# Minibinder design against a DUF1871 domain-containing protein

The target was a DUF1871 domain-containing protein from Bacillota.

Target sequence: MLHILVKKIIDEWDPLDLFPYAPEDEYEEEIKKIEEYIRNASLDKDTLAKEIYTMFRRRFGSDIFTESLESCITIANKILDTSHDN

Starting binder sequence: MELREELEELKKKLKRILRAAVARLPPDYDIDELIEKGEEEIKKFIDHLSEEFREKYKGDDEEAIEELMQEAIQYMYEYFEELVEEALEEEEQ

A model of the two together, with the target as the first chain:
Amino acid sequence: MLHILVKKIIDEWDPLDLFPYAPEDEYEEEIKKIEEYIRNASLDKDTLAKEIYTMFRRRFGSDIFTESLESCITIANKILDTSHDN
Amino acid sequence: MELREELEELKKKLKRILRAAVARLPPDYDIDELIEKGEEEIKKFIDHLSEEFREKYKGDDEEAIEELMQEAIQYMYEYFEELVEEALEEEEQ
């Protein structure tokens, strides 16, 4: 359930601009790390956003990852809002 | 989109795809790990691209589609060779 939601949001976002030519499981590692953070931490939008930003920025650098922290806040909001709609 | 225009868009993203794959390696990777990762990513890419192009251009000249796919694959291998050469030069230093 959470995996499907996070995968949909991250794939639609496509933060490294790799689709449609990258395989469907392109962001699997990043998606799993985001899920792990959600399971292990409080559901704070700002904290999730900073974690997403830091993960992509450190791993891929500014040449490949050009999204802003503001974009990461939008993504974190989407993830947390969708996960709470039970 | 014409096959030639599709290939040019693909080439723009090929470098990003391979650089993203390399970026996911542990920082202490060796040459064997780089080569294994690159071959794995290229294989996944070839499988994915075959599905995408044949569905998108269903009914077009199959020989022309195959030639464009081979050009994309060759470009990807050539760029990957550059990445391997860069890694080998760093190891020598």

All complexes described here were modeled, and the binding outcomes drawn from them are predictions rather than measurements.

## 1. E6D, L10R, A23R

In the binder's first helix, E6 and L10 lay against target Y21, with E6 also hydrogen-bonding to it, while A23 rested on target F60. Replacing them gave a large predicted loss, so the starting sequence remained the working design.

Binder R23 gained a salt bridge to target D63 and a hydrogen bond to the F60 backbone, but D6 left the interface and R10 only grazed Y21. Uncovering that aromatic ring may have outweighed the new polar contacts.

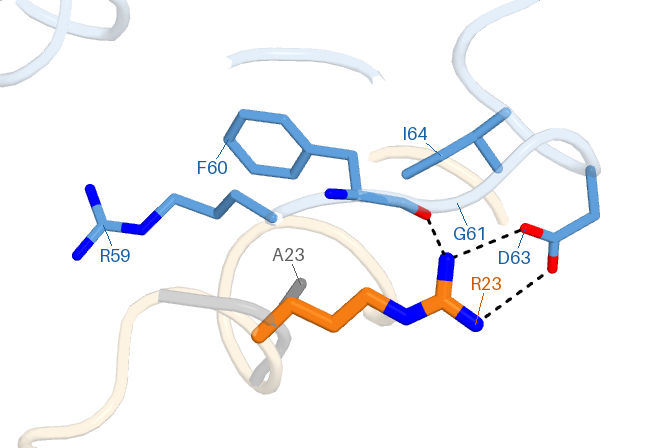
Binder A23R near target F60 and D63, with the old side chain gray, the new one orange and target residues blue. The close-ups each come from a single predicted structure, whose polar contacts are dashed; the discussion ignores those that don't recur across predictions.

## 2. R16K, I17L, K44Y, H48A

Binder R16 hydrogen-bonded to the backbone of target L16 and I64, and binder I17 touched target L18, Y21 and A22. In the second helix, binder K44 met target P23 and D25, while H48 lay along the target's P20–P23 loop, bonding to its backbone. The candidate was predicted to stabilize the complex and became the working design.

Binder K16 formed a salt bridge with target D17, and L17 kept the isoleucine's partners. Binder Y44 covered target Y21, A22 and P23 and bonded to the A22 backbone, while A48 touched only Y21. An aromatic ring plausibly suited this proline-rich loop, though no replacement was tested alone.

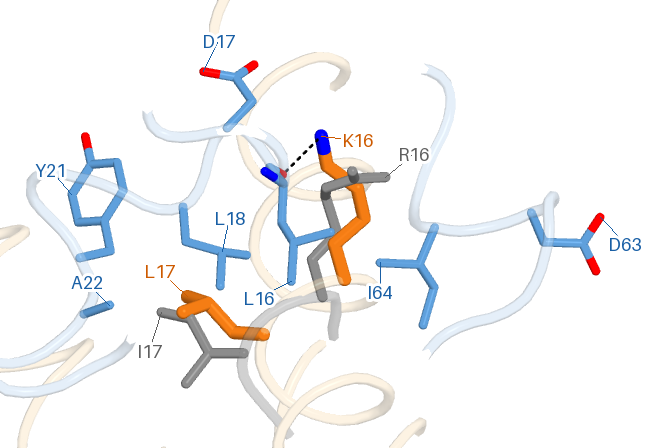
Binder R16K and I17L beside target L16, D17, L18, Y21 and A22.

## 3. K13L, A20W, R24W, Y44S

Binder K13 and R24 held salt bridges, K13 to target D17 and R24 to E26, E29 and E30. Binder A20 sat against target F60, and Y44 covered the Y21–P23 stretch. A large loss was predicted.

The model could not place this binder reliably, so its contacts were unknown. Removing two positive charges and adding two bulky tryptophans could have spoiled both charge pairing and fit.

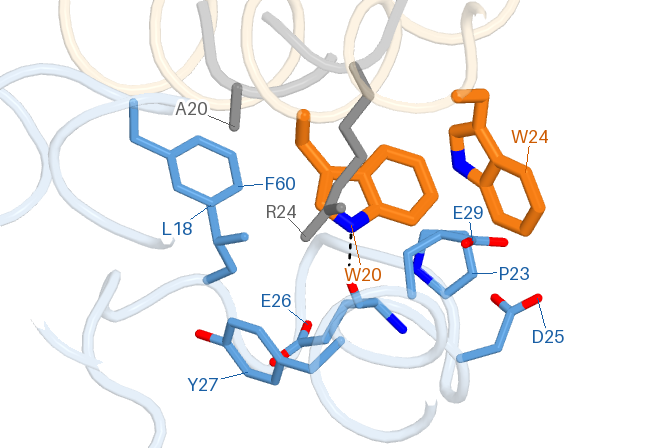
Binder A20W and R24W with target L18, E26, E29 and F60.

## 4. R19L, Y44F, A48G, E78D

Binder R19 paired with target D63 and touched I64, Y44 lay on target Y21–P23, and A48 met Y21. Binder E78, in the third helix, had no lasting target contact. Together the replacements were predicted to destabilize the complex.

Binder L19 kept I64 but lost the salt bridge, F44 kept its packing without the hydrogen bond, and G48 scarcely reached Y21. These small subtractions may have added up, and glycine also tends to weaken helices.

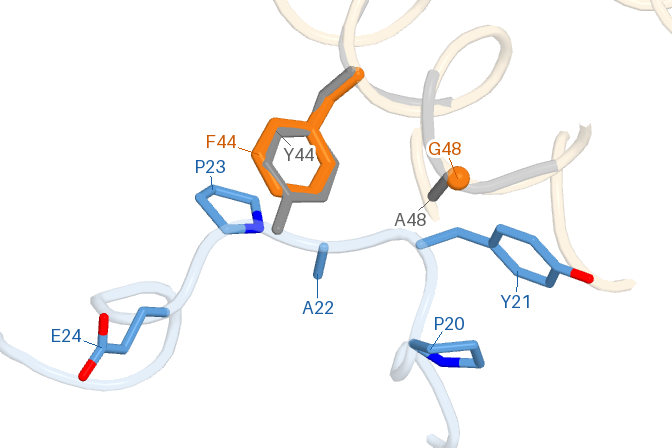
Binder Y44F and A48G along target P20, Y21, A22 and P23.

## 5. A48L, L49V, E52I

Binder A48, L49 and E52 all touched target Y21, and E52 also reached P20. The result was a large predicted loss.

The new side chains kept the same partners, so their contacts explained little. Binder Y44 did lose touch with Y21, which might mean that the larger leucine at 48 crowded its surroundings.

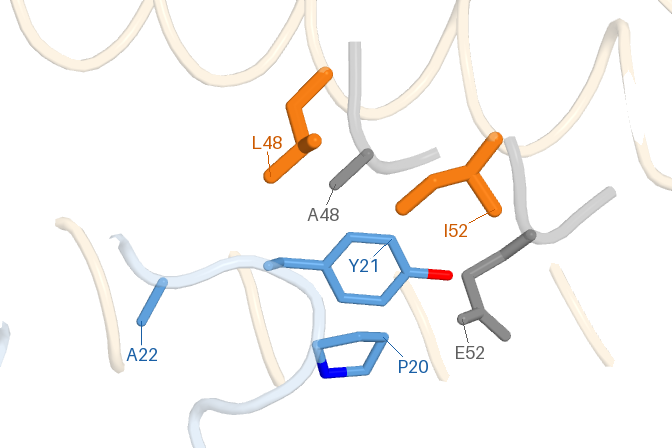
Binder E52I and A48L facing target P20, Y21 and A22.

## 6. R24Q, E52M

Binder R24 paired with target E26, E29 and E30, and binder E52 lay against target P20 and Y21. This candidate was predicted to destabilize the complex greatly.

Binder M52 kept both partners. Q24 hydrogen-bonded to target E26 and still touched F60, but its salt bridges were gone, as was the one between binder K16 and target D17. A neutral amide was probably a poor substitute for arginine among so many glutamates.

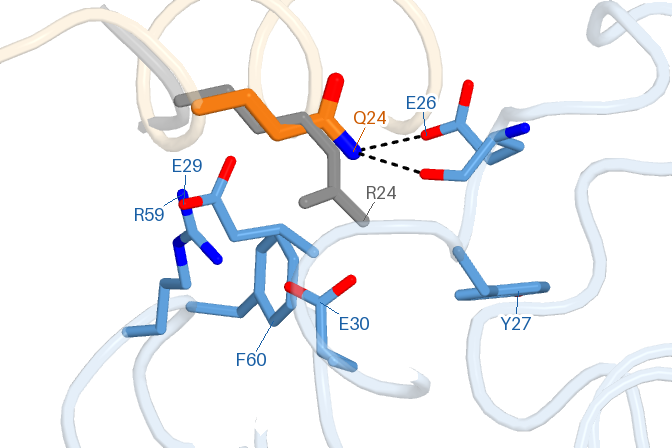
Binder R24Q among target E26, E29, E30 and F60.

## 7. K13I, K16L

Both binder lysines formed salt bridges with target D17 and hydrogen bonds to the backbone of its loop. Exchanging them for hydrophobic residues brought a predicted loss.

Binder I13 touched only target Y21, while L16 settled against target L18 and I64. The added nonpolar contact apparently did not make up for leaving the aspartate and the loop backbone without these partners.

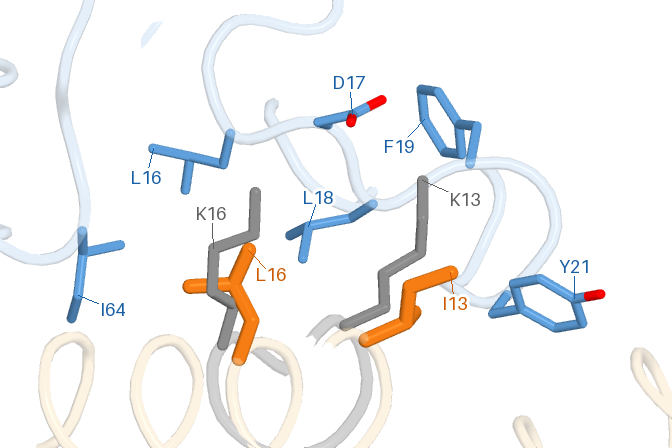
Binder K13I and K16L near target D17, L18, Y21 and I64.

## 8. L10M, R19I, E52M

Binder L10 touched target Y21, R19 met target D63 and I64, and E52 rested on target P20 and Y21. The prediction was a large loss.

Both methionines touched Y21, but M52 missed P20. Binder I19 retained I64 without the D63 salt bridge, and binder R24 lost its pairing with target E29. Weaker charge pairing may have contributed.

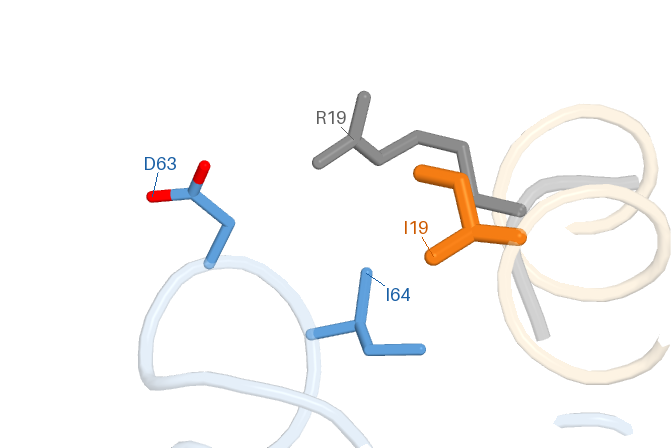
Binder R19I next to target D63 and I64.

## 9. L10S, L17I

Binder L10 lay on target Y21, and binder L17 on target L18, Y21 and A22. The two replacements were predicted to destabilize the complex substantially.

Binder S10 still touched Y21 and added a hydrogen bond, while I17, the starting residue, kept the same partners. The contacts offered no clear explanation, although serine presumably buried less of the tyrosine ring than leucine had.

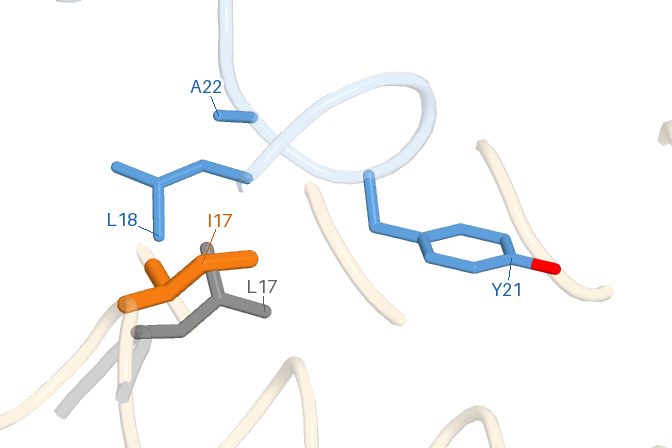
Binder L17I against target L18, Y21 and A22.

## 10. E41K, E52V, E91K

Binder E41 sat close to the like-charged target E26, E52 touched target P20 and Y21, and E91 made no stable contact. A gain was predicted, and this candidate took over as the working design.

Binder K41 turned the repulsion into a salt bridge with E26. V52 offered P20 and Y21 a compact nonpolar surface, and K91 stayed off the interface. The charge reversal at 41 was an appealing explanation, but its share could not be separated from the others.

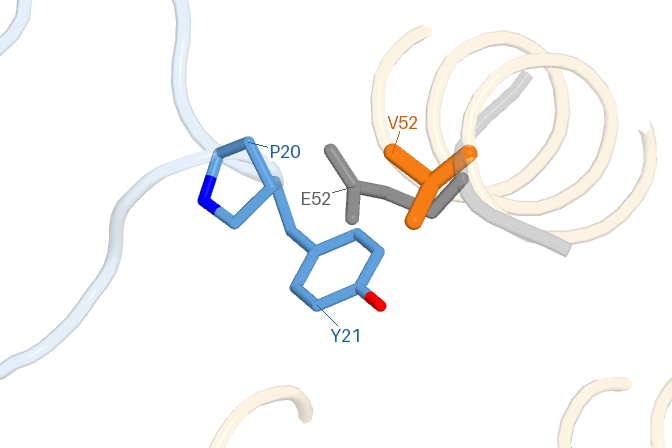
Binder E52V beside target P20 and Y21.

## 11. K13E, A20G, L49F, V52A

Binder K13 bonded to target D17 and the F19 backbone, A20 touched target F60, and L49 and V52 flanked target Y21. This set produced a large predicted loss.

Binder E13 placed a negative charge beside D17. G20 and F49 made only marginal contact, and A52 no longer reached the target. Repulsion and thinner packing probably acted together.

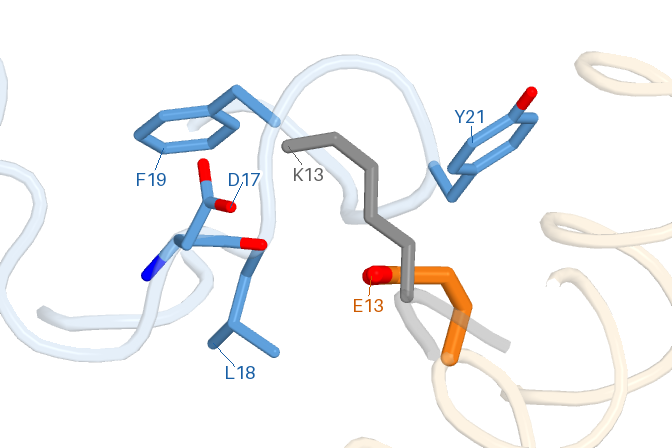
Binder K13E near target D17, F19 and Y21.

## 12. Y44M, F45K

Binder Y44 spanned target Y21, A22 and P23, and its neighbor F45 also touched Y21. Replacing both rings was predicted to destabilize the complex severely.

Binder M44 made no lasting contact, K45 merely brushed the loop, and binder K41 lost its salt bridge to target E26. The flexible side chains seemed unable to reproduce the broad surface that the rings had provided.

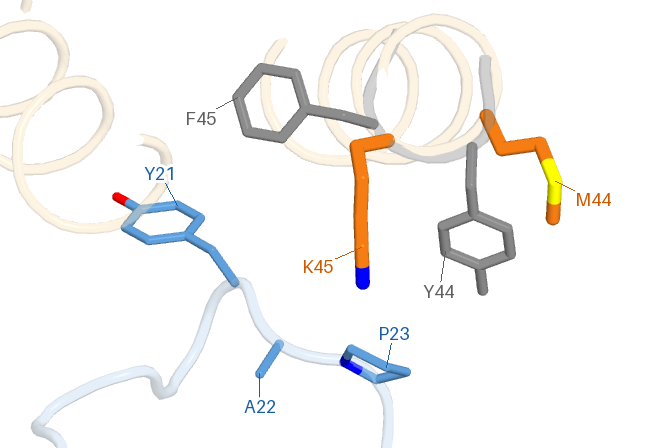
Binder Y44M and F45K by target Y21, A22 and P23, with the old binder overlaid on the new pose.

## 13. R19L, R24M, K41Y

Each of these binder residues paired with target acids: R19 with D63, R24 with E26 and E30, and K41 with E26. The candidate showed a large predicted loss.

Binder L19 kept target I64, M24 retained only a backbone hydrogen bond to target R59, and Y41 touched target P23 and hydrogen-bonded to E26. The salt bridges from these positions all vanished, which was the likeliest cause.

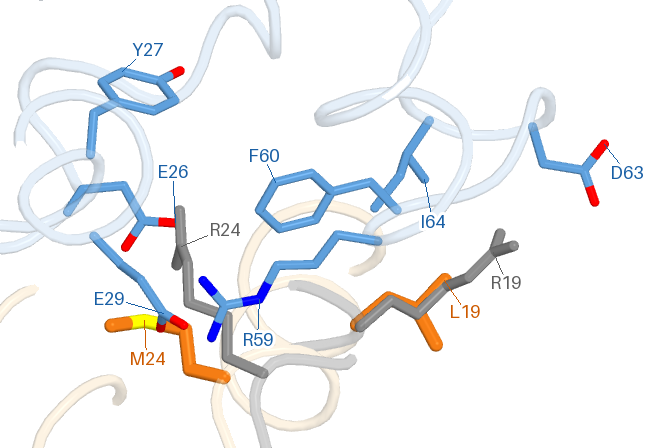
Binder R24M and R19L with target E26, R59, F60, D63 and I64.

## 14. M1S, A21V

Neither binder M1, at the N-terminus, nor binder A21, in the first helix, had a steady contact with the target. The pair gave a predicted gain and was carried into the working design.

Both new residues also stayed clear of the target, although binder L17 regained a contact with target Y21 that it had lost in candidate 10. Valine might have adjusted packing within the binder, but the contacts did not establish a cause.

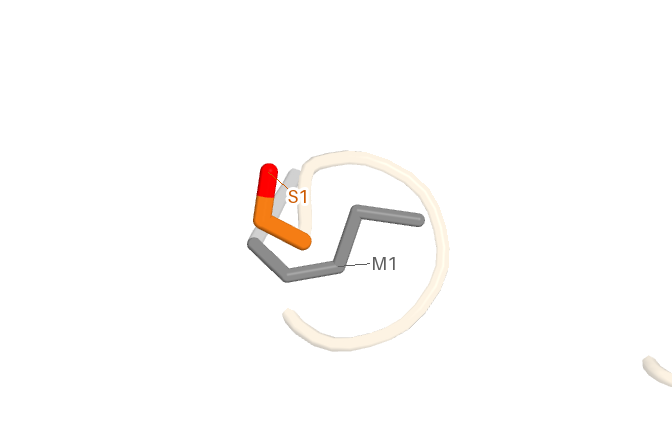
Binder M1S, with no target residue near enough to be drawn.

## 15. E6N, L17F

Binder E6 only skimmed target Y21, whereas binder L17 nestled among target L18, Y21 and A22. A large predicted loss followed.

No reliable binding arrangement emerged. Since E6 had contributed little contact, a phenylalanine too bulky for the space at 17 was the more plausible cause, though it was not isolated.

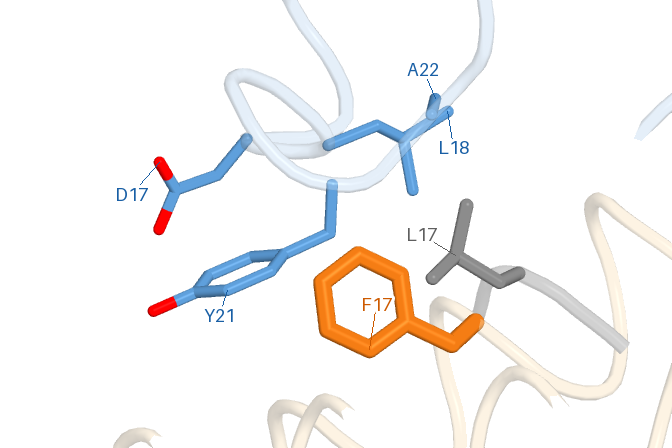
Binder L17F with target L18, Y21 and A22.

## 16. R24H, K41R, Y44S

Binder R24 paired with target E26 and E30, K41 with E26, and Y44 covered target Y21–P23. These replacements were predicted to destabilize the complex.

Binder R41 preserved its salt bridge. H24 kept its packing and hydrogen-bonded to E30 but formed no salt bridge, and S44 fell out of contact. The loss probably came from positions 24 and 44.

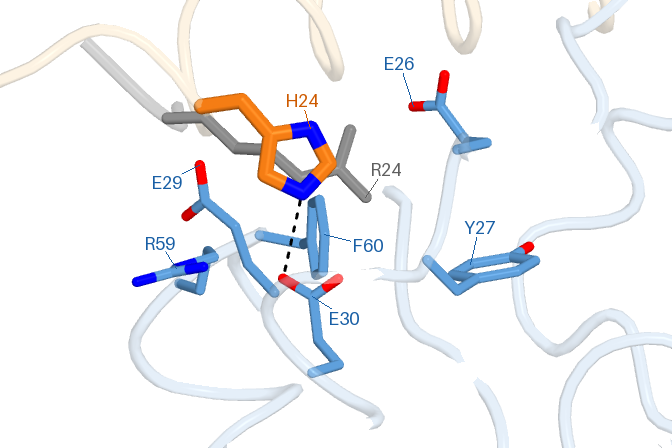
Binder R24H among target E26, E30, R59 and F60.

## 17. K13Q, K41D, A48S

Binder K13 and K41 formed salt bridges with target D17 and E26, respectively, and A48 touched target Y21. The predicted loss was large.

Binder Q13 kept the backbone hydrogen bonds and S48 still met Y21, but both salt bridges disappeared and D41 put a like charge beside E26. This suggested that hydrogen bonding could not stand in for complementary charge.

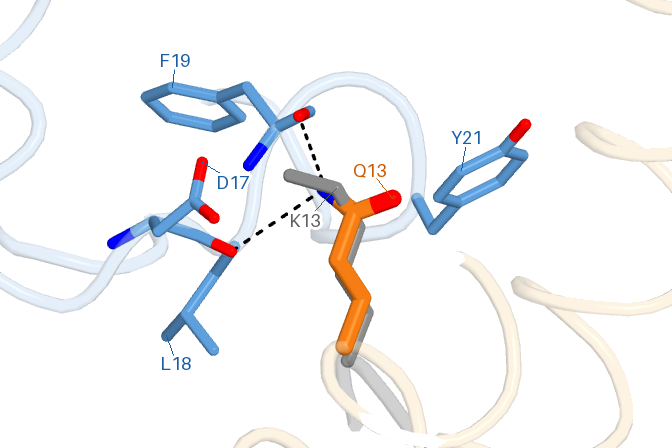
Binder K13Q beside target D17, F19 and Y21.

## 18. K13A, R24S

Binder K13 engaged target D17, F19 and Y21, while R24 reached target E26, E30, R59 and F60. Shortening both was predicted to destabilize the complex greatly.

Binder A13 and S24 hardly reached the target. The long basic side chains had supplied packing as well as charge, and losing both roles likely accounted for the result.

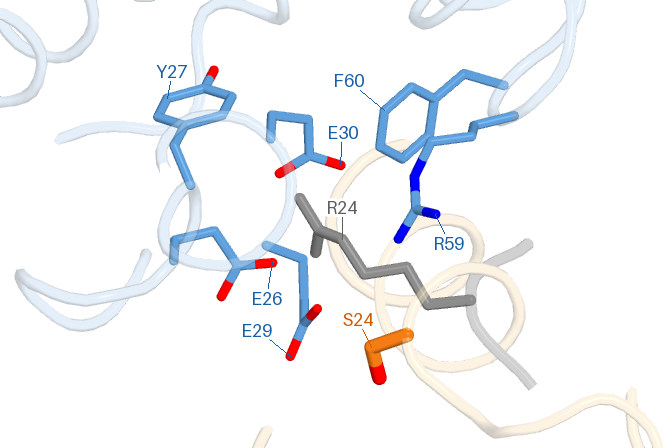
Binder R24S near target E26, E30, R59 and F60.

## 19. L10S, Y44W

Binder L10 and Y44 both touched target Y21, with Y44 extending over A22 and P23. The outcome was a large predicted loss.

The binder's placement was too uncertain to assign contacts. L10S had also been part of the loss in candidate 9, so the larger tryptophan could not be singled out.

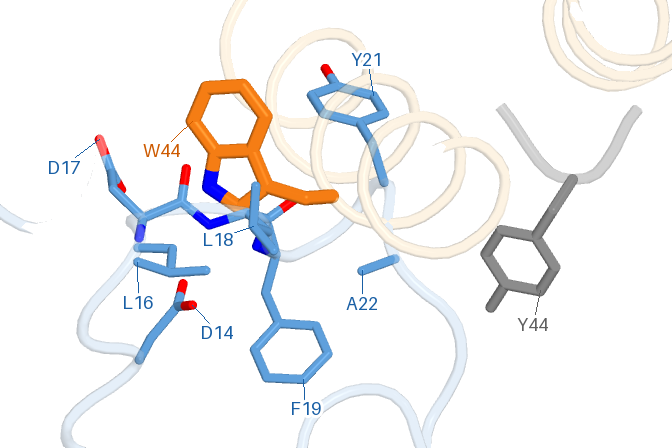
Binder Y44W near target Y21 and A22, with the variant overlaid on the earlier design's pose.

## Final design

Candidate 14 was the best overall, with a confidently modeled interface and a large predicted gain over the start. It carried M1S, R16K, I17L, A21V, E41K, K44Y, H48A, E52V and E91K.

Final binder sequence: SELREELEELKKKLKKLLRAVVARLPPDYDIDELIEKGEEKIKYFIDALSEVFREKYKGDDEEAIEELMQEAIQYMYEYFEELVEEALEEKEQ

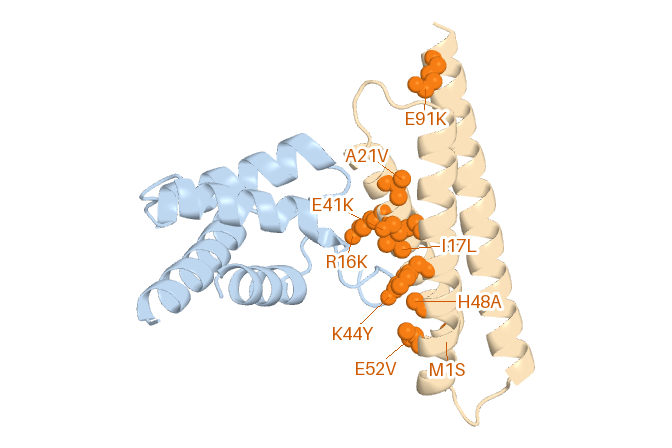
The final complex, with the target pale blue, the binder pale orange and side chains that differ from the start as orange spheres.

## What the target wanted from a binder

The predictions favored close, largely nonpolar packing around target Y21 and its loop. Binder L10, L17, F45, A48, L49 and V52 provided it, with Y44 extending over target A22 and P23. The preferred pattern was leucine at 10 and 17, aromatic rings at 44 and 45, and compact side chains at 48 and 52. On the other side of the site, binder A23 and R24 rested on target R59 and F60, and K16 and R19 on target I64.

They also favored long, positively charged side chains facing the target's acids: binder K13 at D17, R19 at D63, R24 at E26 and E30, and K41 at E26. Every candidate that removed the positive charge from one of these positions had a predicted loss.

The choices to avoid, by these predictions, were acids at binder 13 or 41, neutral residues at 13, 19 or 24, bulky rings at 17 or 20, and side chains too small to keep Y21 covered. Because replacements were always made in combination, the evidence for this overall pattern was firmer than for any single position.